The target is a UDP-glucose/GDP-mannose dehydrogenase C-terminal domain-containing protein from Cyanophyceae.

Target sequence: MIAVDKLQQSLKILKGKTIGLLGLTFKPDTDDMRDAPSLDLIQELNRLGAKVKAYDPIISQSGMRHGLTGVVVETDPERLADGCDALVLVTDWKQFEKLDYGKMAKSMEHNLFVDGRNFCDRKELEAAGFQYVGIGH

Starting nanobody, numbered sequentially along the chain: QVQLQESGGGLVQPGGSLRLSCAASGSISSNNWMGWYRQAPGKQREPVAISNRGGWRLYAEPVKGRFTISRDNAQNKVYLQMNSLKPEDTAVYYCWLFEPDLLDESWGQGTQVTVSS

Backbone model:
């Protein structure tokens, strides 16, 4: 699982770490048939001893929680970062372009950002204080 | 602005069925979710079923297997087929529309569903 590999390369041991997921659901029109949204990622992170927090505009706004175990769902995407050792972008929701990443970086234990979609601007995230890691690098 | 109008509520006996409809009008972005919430007397409003335009559907656990959400995207309508109704399904049912790119949430006025013998 590429996102877990990137997390391990930077954080080494994930036990006791807190990982924040930006996105859980897939967007309309995606052809990616492998996921129910990030459930495998959550399960693997939990198996490795990590704590998982997540924000997704559909899940967080709707209050739907059924089938989601091993993850704390946040209702404010900027508070997702509080106490996290890393953020992982899972779903490329457009509102994630408008987050105050500088504020988020200040609240984190480690400023690792794994962009699982290569969606965000590397220079913008690095200027905000993140160590930016894309997939395929 | 988005307006939502529900219909199809009513009184039904336990084990019966109802079909709710909701029509959305106004300026609606293509990336939207529609669905249904309900509020029983003295309780907080809770989600029941939601769906995007692509047919991805999520259900609350108490209604799984009994309720089916569907959409007519051309007419911007959402439906809730409610089968095997129980007295605990008694509530005002609200149509819900959410535009995640705008973080805009819209609600209908609600339609009463009463399940009683």
């Amino acid at each position: 699982m590429i996102a877990v590999d990137k997390l391990q390369q930077s954080l080494k041991i994930l036990k006791g770490k807190t990982i924040g997921l930006l996105g859980l659901t897939f967007k309309p029109d995606t052809d990616d048939m492998r996921d129910a949204p990030s459930l495998d990622l959550i399960q693997e992170l939990n198996r490795l001893g990590a704590k998982v927090k997540a924000y997704d505009p559909i899940i967080s706004q709707s209050g739907m929680r059924h089938g989601l175990t091993g993850v704390v769902v946040e209702t404010d995407p900027e508070r997702l970062a509080d106490g996290c050792d890393a953020l992982v972008l899972v779903t490329d929701w457009k509102q994630f372009e408008k987050l105050d990443y500088g504020k988020m970086a200040k609240s984190m234990e480690h400023n690792l950002f794994v962009d699982g979609r290569n969606f965000c601007d590397r220079k913008e995230l690095e200027a905000a204080g993140f160590q930016y890691v894309g997939i395929g690098h | 602005q988005v307006q939502l109008q529900e219909s199809g509520g009513g009184l039904v006996q336990p084990g019966g069925s109802l079909r709710l409809s909701c029509a959305a009008s106004g300026s609606i972005s293509s990336n939207n979710w529609m669905g249904w919430y309900r509020q029983a007397p003295g309780k907080q409003r809770e989600p029941v079923a939601i769906s995007n335009r692509g047919g991805w559907r999520l259900y609350a656990e108490p209604v799984k297997g009994r309720f089916t959400i569907s959409r007519d995207n051309a007419q911007n309508k959402v439906y809730l087929q409610m089968n095997s109704l129980k007295p605990e399904d008694t509530a005002v049912y609200y149509c819900w529309l959410f535009e995640p790119d705008l973080l805009d949430e819209s609600w209908g006025q609600g339609t009463q569903v009463t399940v009683s013998s």

All structures and outcomes described here are computed predictions, judged at the binding interface, and none has been measured.

The first mutant, Y59H, leaves predicted binding essentially unchanged. Tyrosine at this CDR2 position only grazes the target's M64 and H66, and histidine does the same. With so little contact, the position appears indifferent to which ring it carries. The starting design remains the current lead.

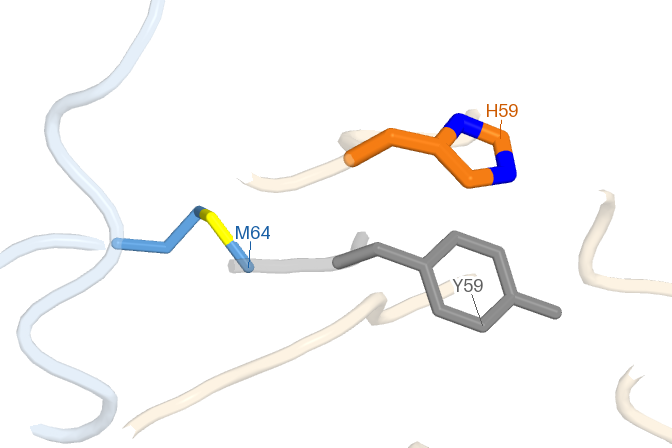
Y59H beside the target's M64, with the old side chain in gray, the new one in orange and target residues in blue. Dashes in these pictures mark polar contacts in a single prediction; some don't hold up in repeat predictions, and the text doesn't count them.

With D101L+E105D in CDR3, predicted binding is greatly reduced, and no reliable pose emerges. In the lead, D101 lies at the edge of the target's W93 and K94, while E105 rests against the target's Q61 and hydrogen-bonds to it. Aspartate is one methylene shorter than glutamate and may fall short of that partner, but the two replacements cannot be judged separately. Neither is kept.

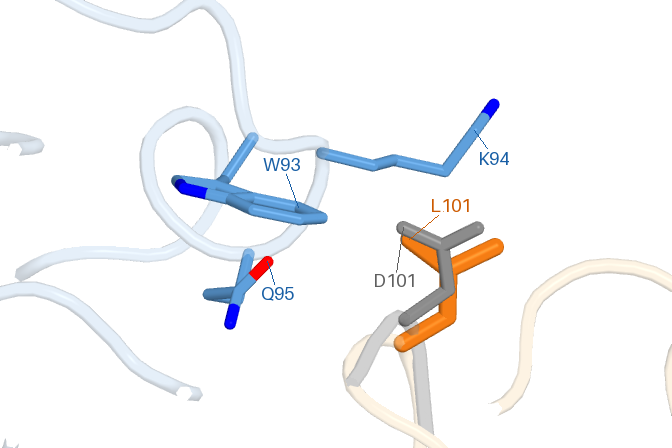
D101L, laid onto the earlier design's pose, with the target's W93, K94 and Q95.

L103I is about equal to the lead by the score. This CDR3 leucine brushes the target's Y55, P57 and Q95, and isoleucine makes similarly faint contact with Q61 and Q95. Size and hydrophobicity are conserved, and moving the branch point seems to matter little in so loose a setting. Leucine stays.

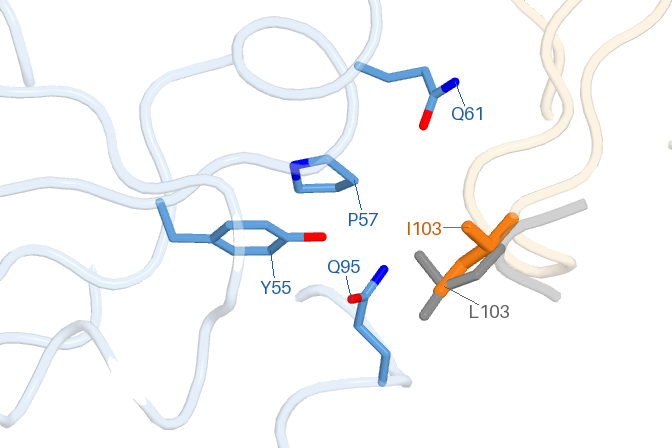
L103I with the target's Y55, P57, Q61 and Q95.

L58D+Y59F makes the modelled interaction much weaker and leaves the nanobody's placement uncertain. The binder's L58 lies against the target's M64, a pairing of two nonpolar side chains. Aspartate would put a charge there, costly to strip of water and with no compensation from methionine. Since position 59 has already tolerated histidine, L58D is the likelier cause, although this pair does not isolate it. The lead is retained.

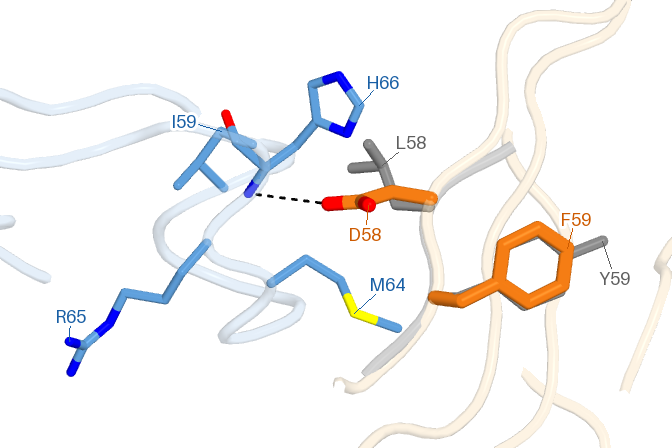
L58D+Y59F near the target's I59, M64, R65 and H66.

The single replacement F98E sharply reduces predicted binding, again without a trustworthy pose. In the lead, this CDR3 phenylalanine covers the target's P57, I58 and Q61, on a short helical stretch. Proline and isoleucine present hydrocarbon surfaces that suit a nonpolar partner. Glutamate probably fails both by removing that cover and by bringing a carboxylate up to them, and it is discarded.

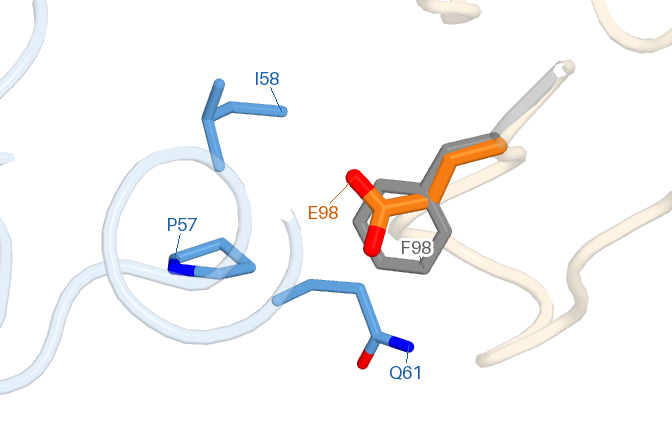
F98E, laid onto the earlier design's pose, with the target's P57, I58 and Q61.

L58H+F98Y is also far inferior by the score, and the complex cannot be modelled with confidence. Histidine substitutes a polar ring for the leucine that meets the target's M64, and tyrosine adds a hydroxyl to the ring that meets the target's P57, I58 and Q61. Both make a largely hydrophobic contact more polar, and either could be responsible. The starting design is still the lead.

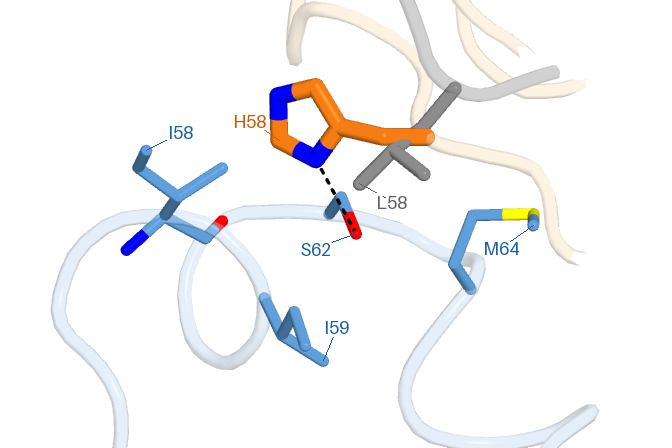
L58H with the target's I58, I59, S62 and M64.

With N31D+W56M, predicted binding is improved. In CDR1, N31 makes only glancing contact with the target's P28 and W93, and the aspartate that replaces it has no consistent partner. In CDR2, W56 lies against the target's T25 and F26, whereas methionine keeps only F26. A flexible, nonpolar chain may settle against that ring more easily than a rigid indole, but the contacts do not explain the gain or assign it to either replacement. This mutant becomes the current lead.

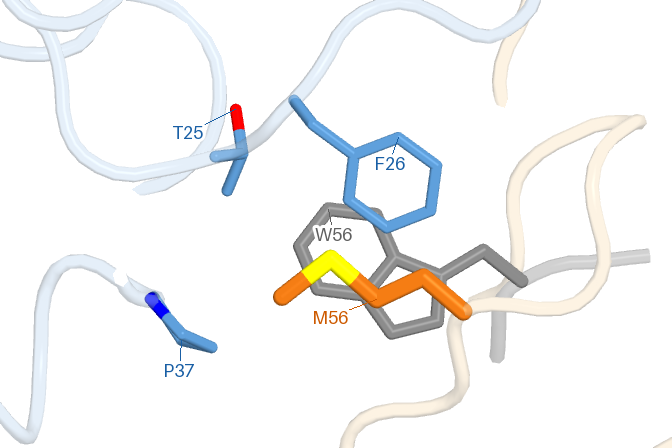
W56M with the target's T25, F26 and P37.

W33G+F98L makes the modelled interaction stronger again. The binder's W33, in CDR1, presses on the target's I58, which glycine scarcely reaches. Leucine at position 98 keeps the phenylalanine's contacts with the target's I58 and Q61 but gives up P57.

The nanobody also shifts on the target. Its D31 now meets the target's W93, its I50 reaches S62, and its M56 lies against I58 and I59. In exchange, the binder's P100 leaves the target's I58, and its E105 loses the hydrogen bond to Q61. A plausible reading is that trimming two large rings beside the target's I58 lets the surrounding loops seat better. The credit belongs to the pair, and both replacements are carried forward.

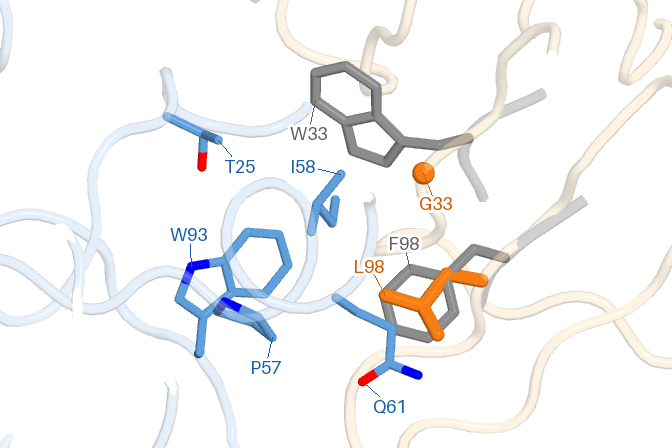
W33G+F98L with the target's T25, P57, I58, Q61 and W93.

G33W+M56Y proves far inferior to this lead by the score. The restored tryptophan regains contact with the target's I58, but the pose changes, and tyrosine at position 56 lies against the target's M33 instead of I58 and I59. The binder's framework residues E61 and K64 gain hydrogen bonds to the target's H66. Meanwhile, three binder contacts disappear: D31 with the target's W93, I50 with S62, and W96 with I58. The added bulk seems to displace the nanobody, and the new bonds apparently do not repay the lost packing. The lead keeps G33 and M56.

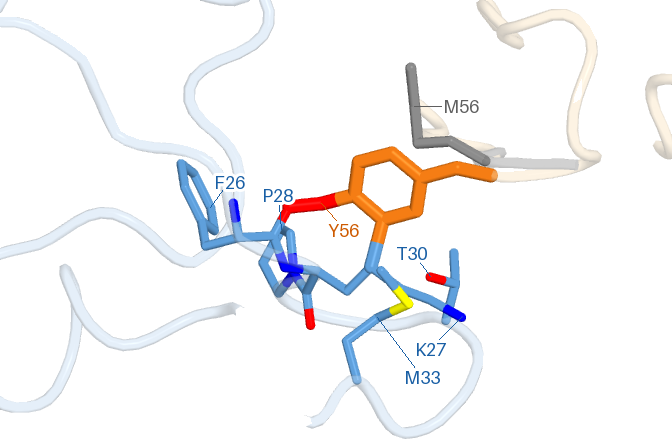
M56Y, with the old binder laid onto the new pose, near the target's F26, K27, P28, T30 and M33.

For N52D+E105Y, predicted binding falls steeply. N52 in CDR2 only skirts the target's I58, while aspartate contacts the target's T25 and hydrogen-bonds to the backbone of F26. Tyrosine at position 105 keeps the glutamate's contact with the target's Q61 and adds hydrogen bonds to the backbone of Q61 and S62. The binder's D31, P47 and M56 also pick up contacts, with the target's K27, G63 and L39 respectively.

However, the binder's W96 comes away from the target's I58, and its L98 from Q61. This suggests that packing on the helical stretch is worth more than the additions around it, though which replacement disturbs it is unresolved. Neither is adopted.

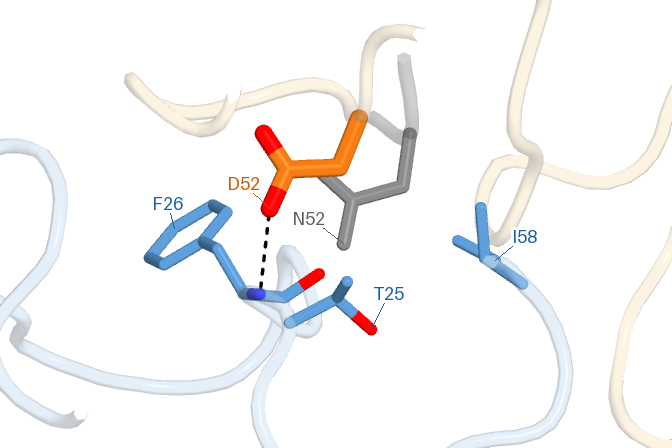
N52D with the target's T25, F26 and I58.

The modelled interaction becomes much weaker with D31R+G55N, for which no dependable pose is found. The binder's D31 rests on the target's W93, and arginine both reverses its charge and lengthens the side chain. G55 in CDR2 sits just within reach of the target's F26, and asparagine could crowd that spot or disfavor a backbone turn suited to glycine. These remain possibilities only, and the lead stands.

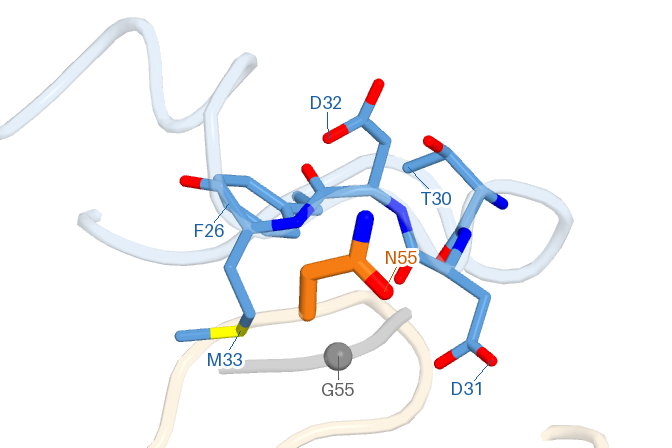
G55N, laid onto the earlier design's pose, with the target's F26, T30, D31, D32 and M33.

L58F on its own greatly reduces predicted binding and leaves the pose in doubt. In the current lead, the binder's L58 fits against the target's I59. Phenylalanine is also hydrophobic, so polarity cannot account for every loss involving this position. The site probably selects for size and shape as well, accepting a branched aliphatic chain more readily than a broad, flat ring. Leucine is kept.

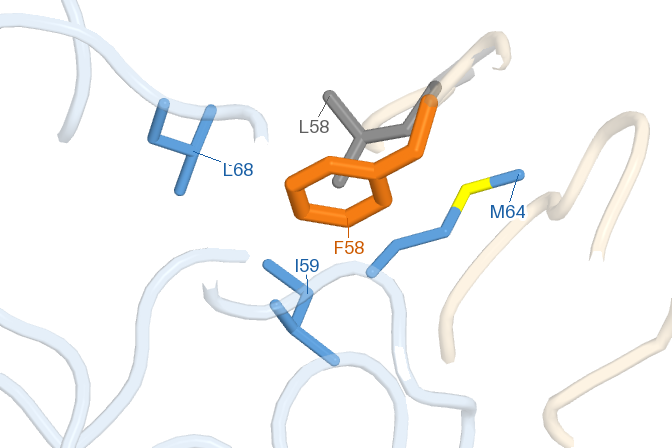
L58F, laid onto the earlier design's pose, with the target's I59, M64 and L68.

D101Y is superior to the lead by the score. Aspartate at this CDR3 position hardly reaches the target's K94 and Q95, whereas tyrosine lies against W93, K94 and Q95 together. Elsewhere, the binder's E61 gains contact with the target's H66. An aromatic ring can cover both an indole edge and the methylene portions of lysine and glutamine, while its hydroxyl remains compatible with water, which probably explains the gain. The earlier leucine here came paired with E105D, so it says little about whether a ring is required. This mutant is the new lead.

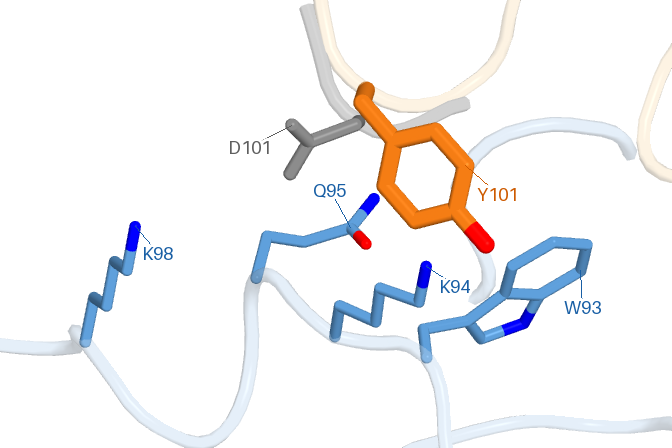
D101Y with the target's W93, K94, Q95 and K98.

G33I makes the modelled interaction far weaker. Isoleucine establishes the contact with the target's I58 that glycine barely makes, but the nanobody moves. Its D31 loses the target's W93, its L58 loses I59, and its P100 loses P57. This single replacement supports the idea that, in the repositioned complex, a bulky side chain at position 33 acts as a wedge, gaining one local contact at the expense of several others. Glycine remains.

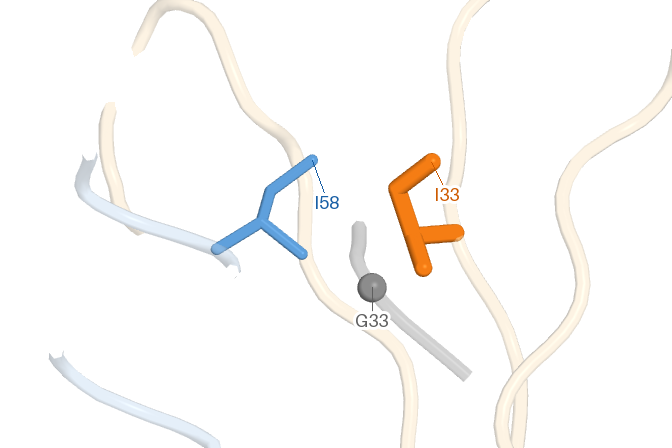
G33I beside the target's I58.

With L103E, predicted binding is strongly reduced. The binder's L103, only marginally engaged in the starting design, now rests on the target's P57. Glutamate abandons that contact and merely grazes the target's Q61. The binder's P100 also loses its backbone hydrogen bond to the target's Q95, and its E61 parts from H66. The binder's Y37 switches its hydrogen bond from the backbone of the target's S62 to that of G63, while its P47 gains contact with G63 and its N52 bonds to D56. The charge probably unsettles a CDR3 segment that prefers a nonpolar side chain here, consistent with the earlier tolerance of isoleucine. The replacement is dropped.

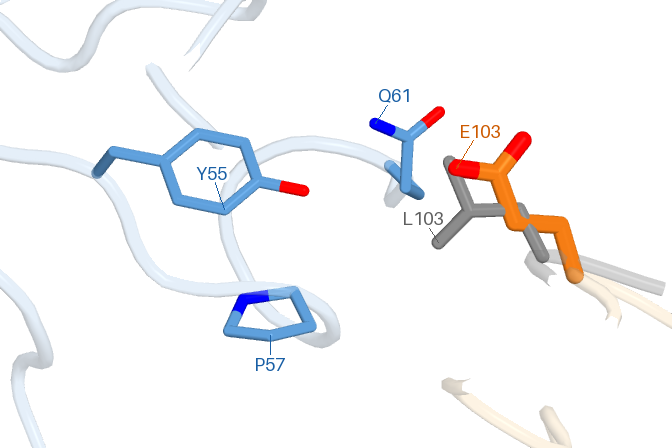
L103E with the target's Y55, P57 and Q61.

The best design overall carries N31D+W33G+W56M+F98L+D101Y. Its predicted binding is greatly improved over the start, and its interface is modelled with confidence.

Final sequence: QVQLQESGGGLVQPGGSLRLSCAASGSISSDNGMGWYRQAPGKQREPVAISNRGGMRLYAEPVKGRFTISRDNAQNKVYLQMNSLKPEDTAVYYCWLLEPYLLDESWGQGTQVTVSS

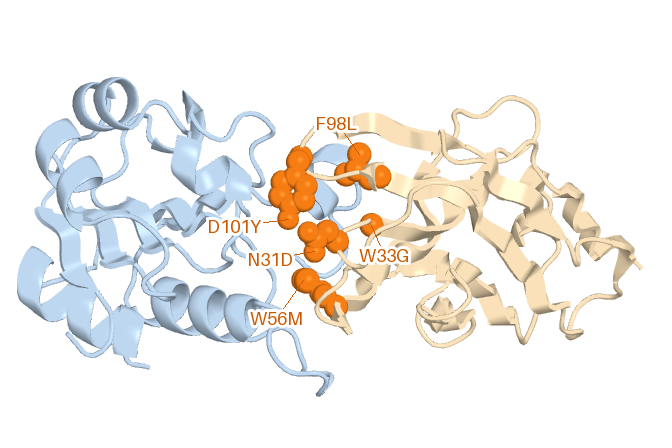
The whole final complex, with the target in pale blue, the binder in pale orange and side chains that differ from the start as orange spheres.

The predictions favor a binder that covers the target's stretch from P57 to S62 with well-fitted, mostly nonpolar side chains. In the final model, the binder's W96 and L98 meet the target's I58, with N52 alongside, while P100 and L103 cover P57 and E105 adjoins Q61. On one flank, the binder's P47, I50 and L58 gather around the target's M64, with L58 also reaching I59 and L68. The binder's Y37 hydrogen-bonds to the backbone of the target's S62, and its E61 engages H66. On the other flank, the target's W93 is met by the binder's D31, R53, P100 and Y101. There R53 forms a salt bridge with the target's D92, and the backbone of P100 bonds to Q95.

The favored side chains are leucine at binder position 58, nonpolar residues at 98 and 103, tyrosine at 101, and glycine at 33, which arrived together with L98. D31 and M56 are supported only as a pair, and position 59 accepts histidine as readily as tyrosine. The predictions disfavor glutamate at 98 or 103, phenylalanine at 58, renewed bulk at 33, and extra hydrogen bonds gained at the cost of packing around the target's P57 and I58.